Interviewer: The target is a RelE/ParE family toxin from a type II toxin-antitoxin system of Gordonia malaquae: MDPGDWQIVLSDEVDRWWGTLSPADTDRARVAINRLRTLGPRLRMPHSRQLSHSLWELRFRCDNAHQRINYTIDADRRIVTLTRFRKQRNNERNEVRRAQGALTRFQEGEHR

The starting binder is a nanobody, numbered sequentially along its chain: EVQLVESGGGLVQAGGSLRLSCVASGITGSISHMAWYRQPPGNERDWVATIGRYKTKYADSVKGRFTVSRDNAKNTLYLQMNSLEPEDTATYYCWDEINNIWGQGTLVTVSS

The two are predicted to dock like this:
């Protein structure tokens, strides 16, 4: 791992989804993850959007869909993924709320 | 610094068994999607197996003979190789596919 890279940690949800991908779609998802790993908090639209102070959204296309992976940036150059969804016409608000809940649970686990 | 170190390679007779280890060091958090590859002498690296938290996949050439497992407390990936054949002779590598980290490899030689 290059010295300037960020370490990516997959949540159970994102890990499980990753395992369902075909080889070709895994390659597409890996390209998106590589951008995040090398740029970290510098990654911007169209590939990432900040949703709140501690919540981001990685954006990419794979598996014939627009995919979203929500993540937070932690200390020690660590990026922790939380949730994954495929963008649909009316599902963004509910999915952002779900990602915020996952973020809260992650933050509580860090302090227990 | 993050490193993967394979061990357990050696010389074994056909029909024998061998267990390889891949220890991850310098990682904050658990290992996620990992893979074993092998490189036969004079050939390209071939995929052997992939393990996520919930799903394991194997190349057809090793199904039923090889088993991948992990010990998350030790950040260690294992490859149990049974019923070894001369064509299994290769340098075996572990790979963190999310963080794009390769180990140095461990040589397995299967003699007749």
């Amino acid at each position: 791992m290059d010295p300037g890279d960020w370490q990516i940690v997959l949540s159970d949800e994102v890990d499980r989804w990753w395992g369902t991908l075909s080889p070709a779609d895994t390659d597409r998802a890996r390209v998106a993850i590589n951008r995040l790993r090398t740029l970290g908090p510098r990654l911007r639209m169209p590939h990432s959007r900040q949703l709140s102070h501690s919540l981001w959204e990685l954006r990419f296309r794979c598996d014939n869909a627009h995919q979203r992976i929500n993540y937070t940036i932690d200390a020690d150059r660590r990026i922790v993924t939380l949730t994954r969804f495929r963008k649909q016409r009316n599902n963004e608000r509910n999915e952002v709320r779900r990602a915020q809940g996952a973020l809260t649970r992650f933050q509580e686990g860090e302090h227990r | 610094e993050v490193q993967l170190v394979e061990s357990g390679g050696g010389l074994v007779q056909a029909g024998g068994s061998l267990r390889l280890s891949c220890v991850a060091s310098g990682i904050t958090g658990s290992i996620s999607h990992m893979a074993w590859y092998r490189q036969p002498p004079g050939n390209e690296r071939d995929w052997v197996a992939t393990i996520g938290r919930y799903k394991t996949k194997y190349a057809d050439s090793v199904k039923g003979r090889f088993t991948v497992s992990r010990d998350n407390a030790k950040n260690t990936l294992y490859l149990q190789m049974n019923s070894l054949e001369p064509e299994d002779t290769a340098t075996y590598y572990c790979w963190d596919e999310i963080n794009n980290i390769w180990g140095q490899g461990t040589l397995v030689t299967v003699s007749s």

Where do they meet?

Designer: CDR1 reaches target Q7 on a strand, CDR2 lies along the target helix from D12 to G19, and CDR3 contacts target I8, L10, W18 and R30. All structures are computed, and each substitution's effect is inferred from the predicted interface rather than measured.

Interviewer: What does H33R/I98Y/N99V do?

Designer: Predicted affinity decreases sharply. Originally, binder H33 rests against target D15 and W18, binder I98 against target I8, L10 and W18, and binder N99 hydrogen-bonds to target I8's backbone. The new design has no reliable placement, so the cause is unclear.

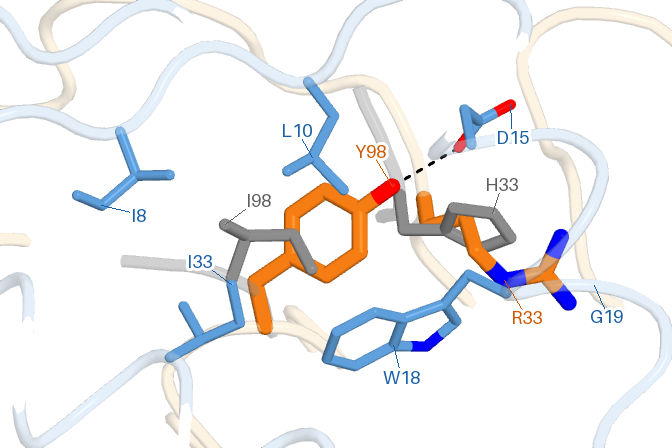
I98Y and H33R near target I8, L10, D15 and W18, with old side chains gray, new ones orange and target residues blue. Here and below, any dashes link polar atoms that lie close in one sampled model; the text follows the consensus of the predictions, so the two can differ.

Interviewer: And I98V alone?

Designer: It is predicted to be harmful. Valine still meets target I8, L10 and W18, but with one carbon fewer it probably fills this hydrophobic patch less well.

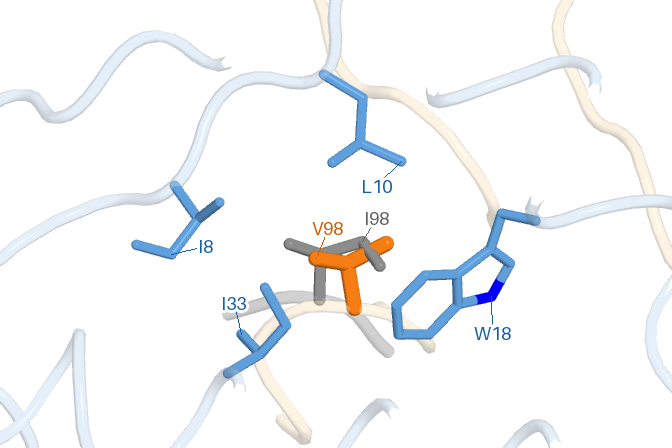
I98V beside target I8, L10, W18 and I33.

Interviewer: What about R53A/N99V?

Designer: The pair is predicted to be very harmful, leaving no dependable pose. Alanine cannot reproduce binder R53's salt bridge to target D12 or its hydrogen bond to target L10's backbone, though N99V may share the blame.

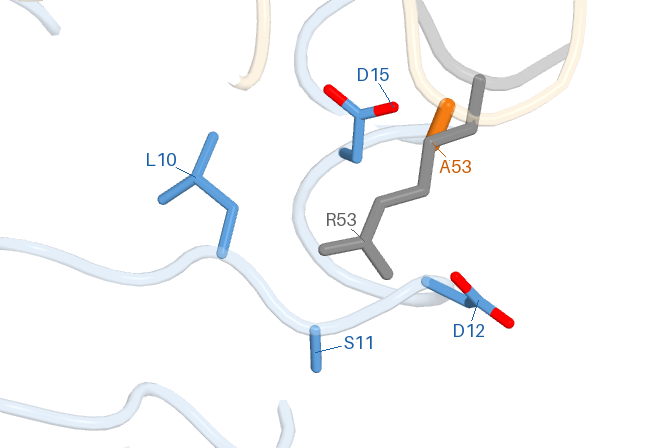
R53A beside target L10, S11, D12 and D15.

Interviewer: How does E97V fare?

Designer: Predicted affinity decreases. The glutamate hydrogen-bonds to target W18 and forms a salt bridge with target R30. Valine, short and nonpolar, can do neither and only grazes them.

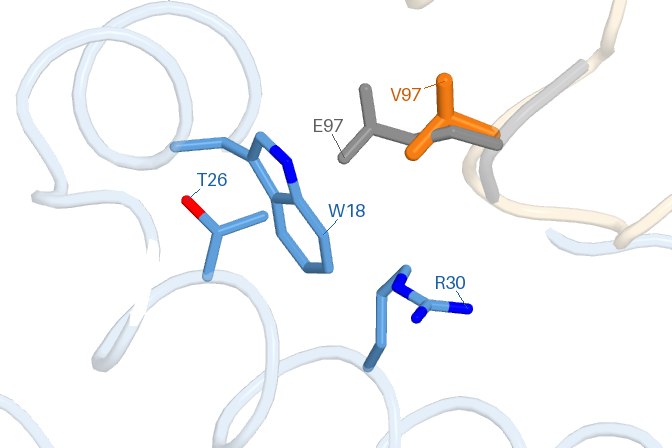
E97V near target W18, T26 and R30.

Interviewer: And G52E?

Designer: There is a large decrease in predicted affinity. The glycine sits near target D15, where a bulkier, acidic residue may be crowded or repelled. Neighboring binder R53 loses hydrogen bonds to target L10 and D15.

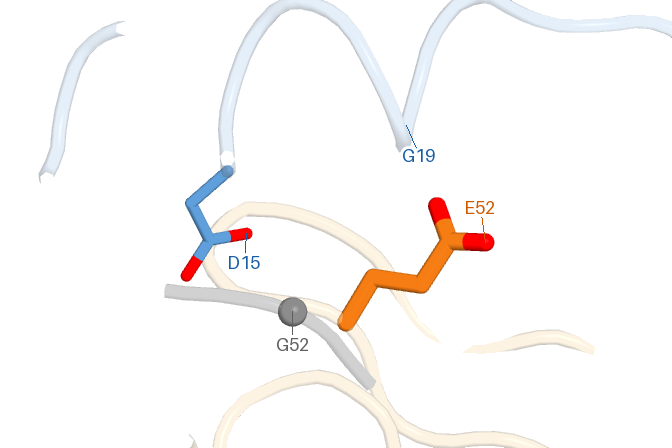
G52E near target D15 and G19.

Interviewer: What happens with Y54F?

Designer: It is predicted to be helpful, and replaces the starting design as the current lead. The ring still lies against target D12 and R16, while the hydrogen bond to D12 disappears. Perhaps that bond does not repay the cost of taking the hydroxyl out of water.

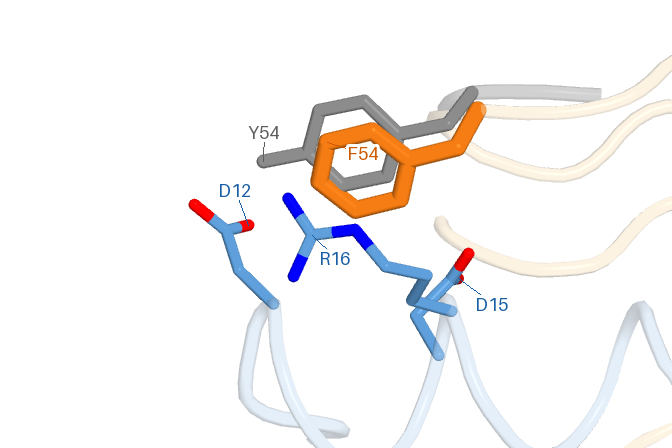
Y54F beside target D12, D15 and R16.

Interviewer: What does I31L/R53K do on that background?

Designer: It is predicted to be harmless but no improvement, so it is not kept. Neither residue at binder position 31 makes lasting contact. Lysine preserves the positive charge and the salt bridge to target D12, though it loses arginine's hydrogen bond to target S11's backbone.

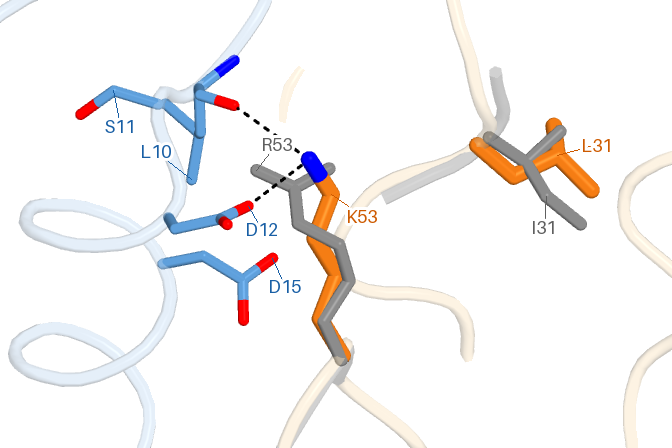
R53K and I31L, shown with target L10, S11, D12 and D15.

Interviewer: And K57L?

Designer: Predicted affinity decreases steeply. The lysine donates hydrogen bonds to the backbone of target G19 and L21, at the helix's end, which leucine cannot do. Binder E97 also loses its hold on target W18.

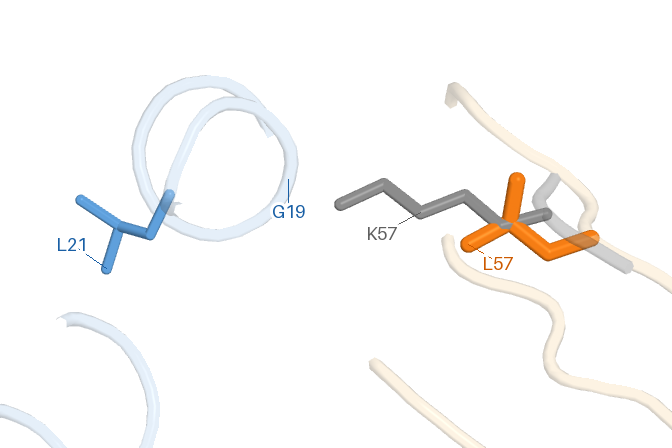
K57L near target G19 and L21.

Interviewer: How about I27Y/W95Q/I101L?

Designer: This design is predicted to be harmful. Binder position 27 still just brushes target Q7, and position 101 still meets target M1, but glutamine loses the tryptophan's packing against target R30. That broad ring may be the important loss, although no design isolates it.

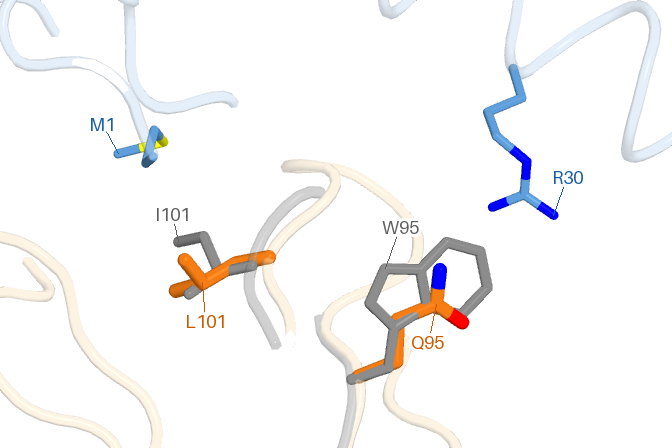
I101L and W95Q near target M1 and R30.

Interviewer: What about I31L/R53K/K55Q?

Designer: Predicted affinity increases, and all three enter the current lead. Since I31L/R53K alone is neutral, K55Q appears to make the difference. Where the old lysine only skims target G19, glutamine settles against it and hydrogen-bonds to target R16's backbone. Removing a positive charge near that arginine may also help.

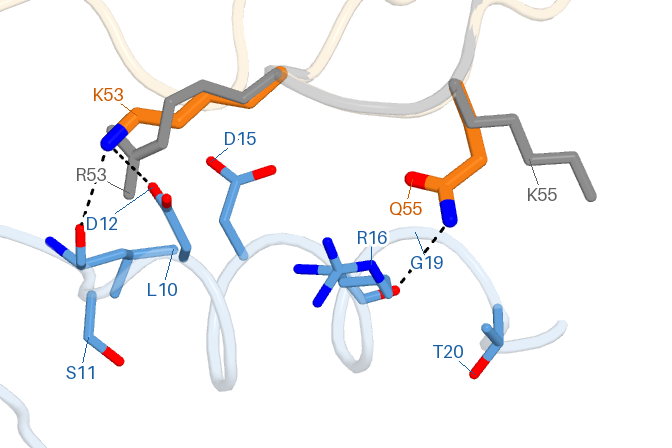
R53K and K55Q along target D12, D15, R16 and G19.

Interviewer: And N99L/I101R?

Designer: Together they are predicted to be strongly harmful. Leucine gives up the asparagine's hydrogen bond to target I8's backbone and meets target R37 instead. The new arginine loses the isoleucine's contact with target M1 and sits near R37, where like charges probably repel.

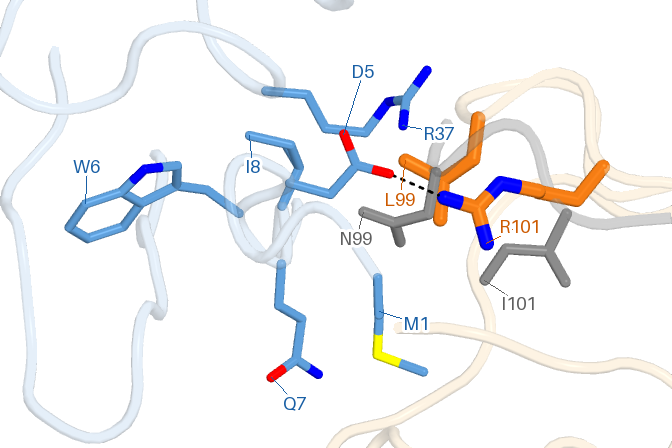
N99L and I101R near target M1, I8 and R37.

Interviewer: What does G29I/S30G do?

Designer: It is predicted to be helpful and becomes the current lead. Neither new residue holds a steady contact, and the old pair hardly touches the target, so the effect is probably a reshaping of CDR1. Binder T28 loses its hydrogen bonds, but binder I27 now packs against target Q7, while binder L31 meets target V9 and pairs backbone to backbone with target L10.

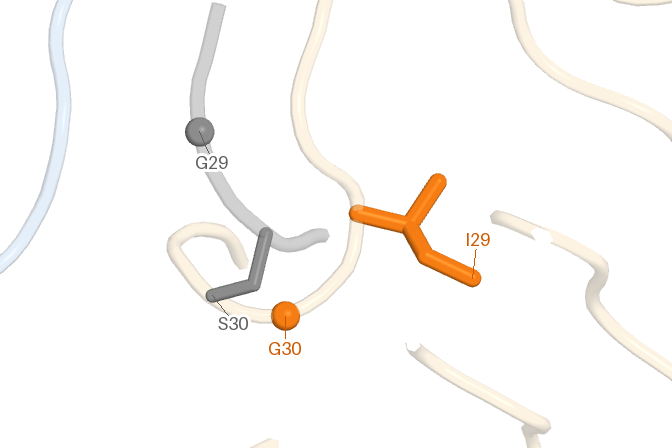
G29I and S30G, with the old binder laid onto the new pose and no target residue close enough to draw.

Interviewer: How does F54T/I101F compare?

Designer: Predicted affinity decreases greatly. Binder F54 spans target D12, D15 and R16, whereas the smaller threonine packs against only R16. Binder position 101 also loses target M1, and binder H33 its hydrogen bonds to target D15. Either substitution could be responsible.

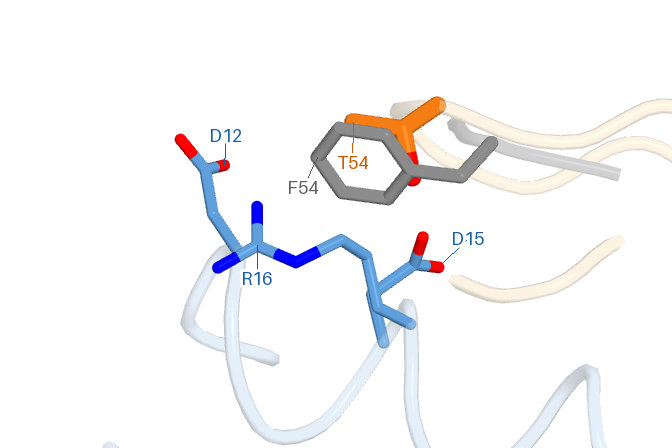
F54T beside target D12, D15 and R16.

Interviewer: And S32Y?

Designer: It is predicted to be very harmful. Neither serine nor tyrosine makes much contact, but the backbone bond between binder L31 and target L10 disappears. The large ring may keep the loop from lying close to the target.

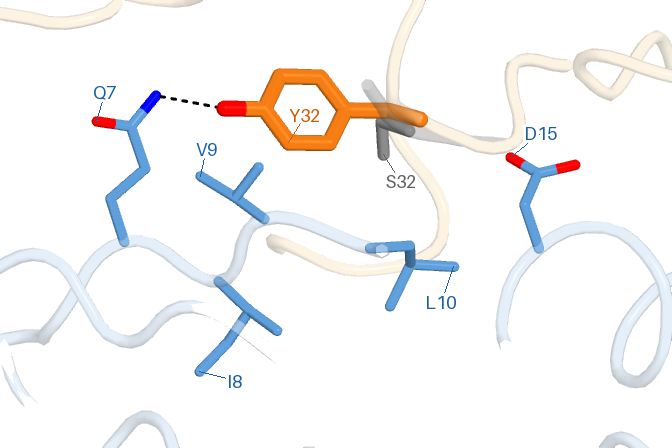
S32Y near target V9, L10 and D15.

Interviewer: What about S32N/I98L/N100Y?

Designer: Predicted affinity decreases markedly. The leucine keeps the isoleucine's partners and adds target I33, while the tyrosine packs against target R30, N34 and R37, where its predecessor scarcely reaches. Those gains don't explain the result. The cost may lie in CDR1, where binder I27's packing and binder L31's backbone bond are lost.

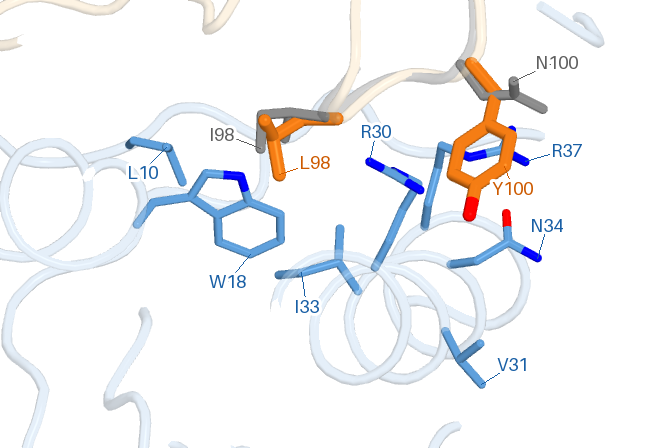
I98L and N100Y near target W18, R30, I33, N34 and R37.

Interviewer: And F54H/E97D/N99L?

Designer: This combination is predicted to be highly harmful. Aspartate keeps the glutamate's bonds to target W18 and R30, but histidine retains only target D12 of the phenylalanine's partners, and leucine again loses the bond to target I8. The binder shifts, giving up contacts with target M1 and Q7, and no single substitution can be blamed.

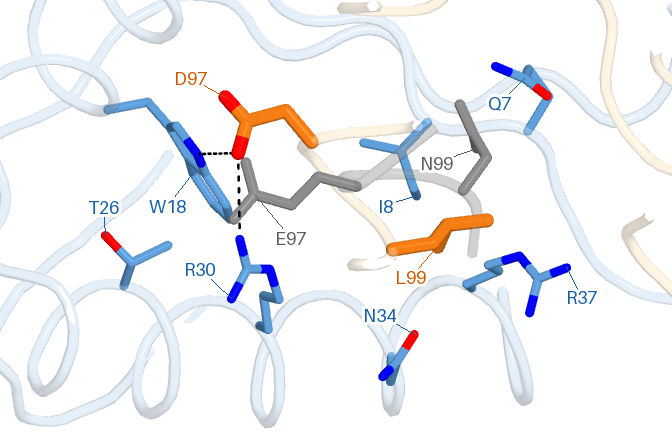
E97D and N99L near target I8, W18, R30 and R37.

Interviewer: Which design comes out best overall?

Designer: The one carrying G29I/S30G/I31L/R53K/Y54F/K55Q, with predicted affinity far above the start: EVQLVESGGGLVQAGGSLRLSCVASGITIGLSHMAWYRQPPGNERDWVATIGKFQTKYADSVKGRFTVSRDNAKNTLYLQMNSLEPEDTATYYCWDEINNIWGQGTLVTVSS

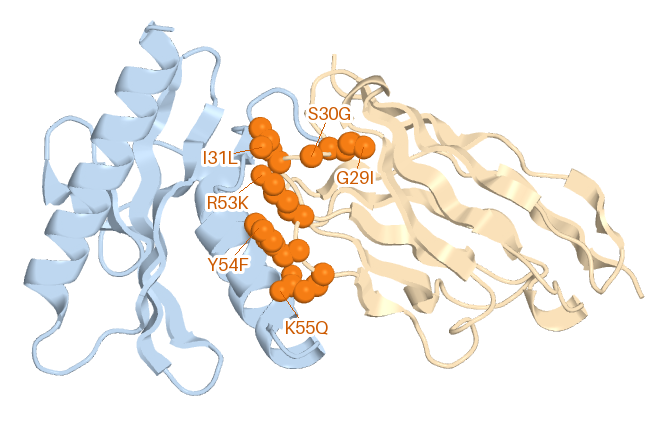
The final complex, with the target pale blue, the binder pale orange and side chains that differ from the start as orange spheres.

Interviewer: What does this target want from a binder?

Designer: Along the target helix, the predictions favor a positive charge at binder position 53 for target D12, phenylalanine at 54 for packing, and glutamine at 55 and lysine at 57 to hydrogen-bond to the target backbone.

In CDR3, they favor glutamate at 97 for target W18 and R30, and isoleucine at 98 for the hydrophobic patch of target I8, L10 and W18. Binder H33, W95, N99 and I101 also look worth keeping, though they change only in combinations. CDR1 does best with I29 and G30, apparently because its backbone can then pair with target L10.

The predictions disfavor glutamate at binder position 52, a bulky ring at 32, and nonpolar replacements at 57 or 97. More tentatively, they argue against positive charge near target R37, and against extra packing that comes at the expense of backbone hydrogen bonds.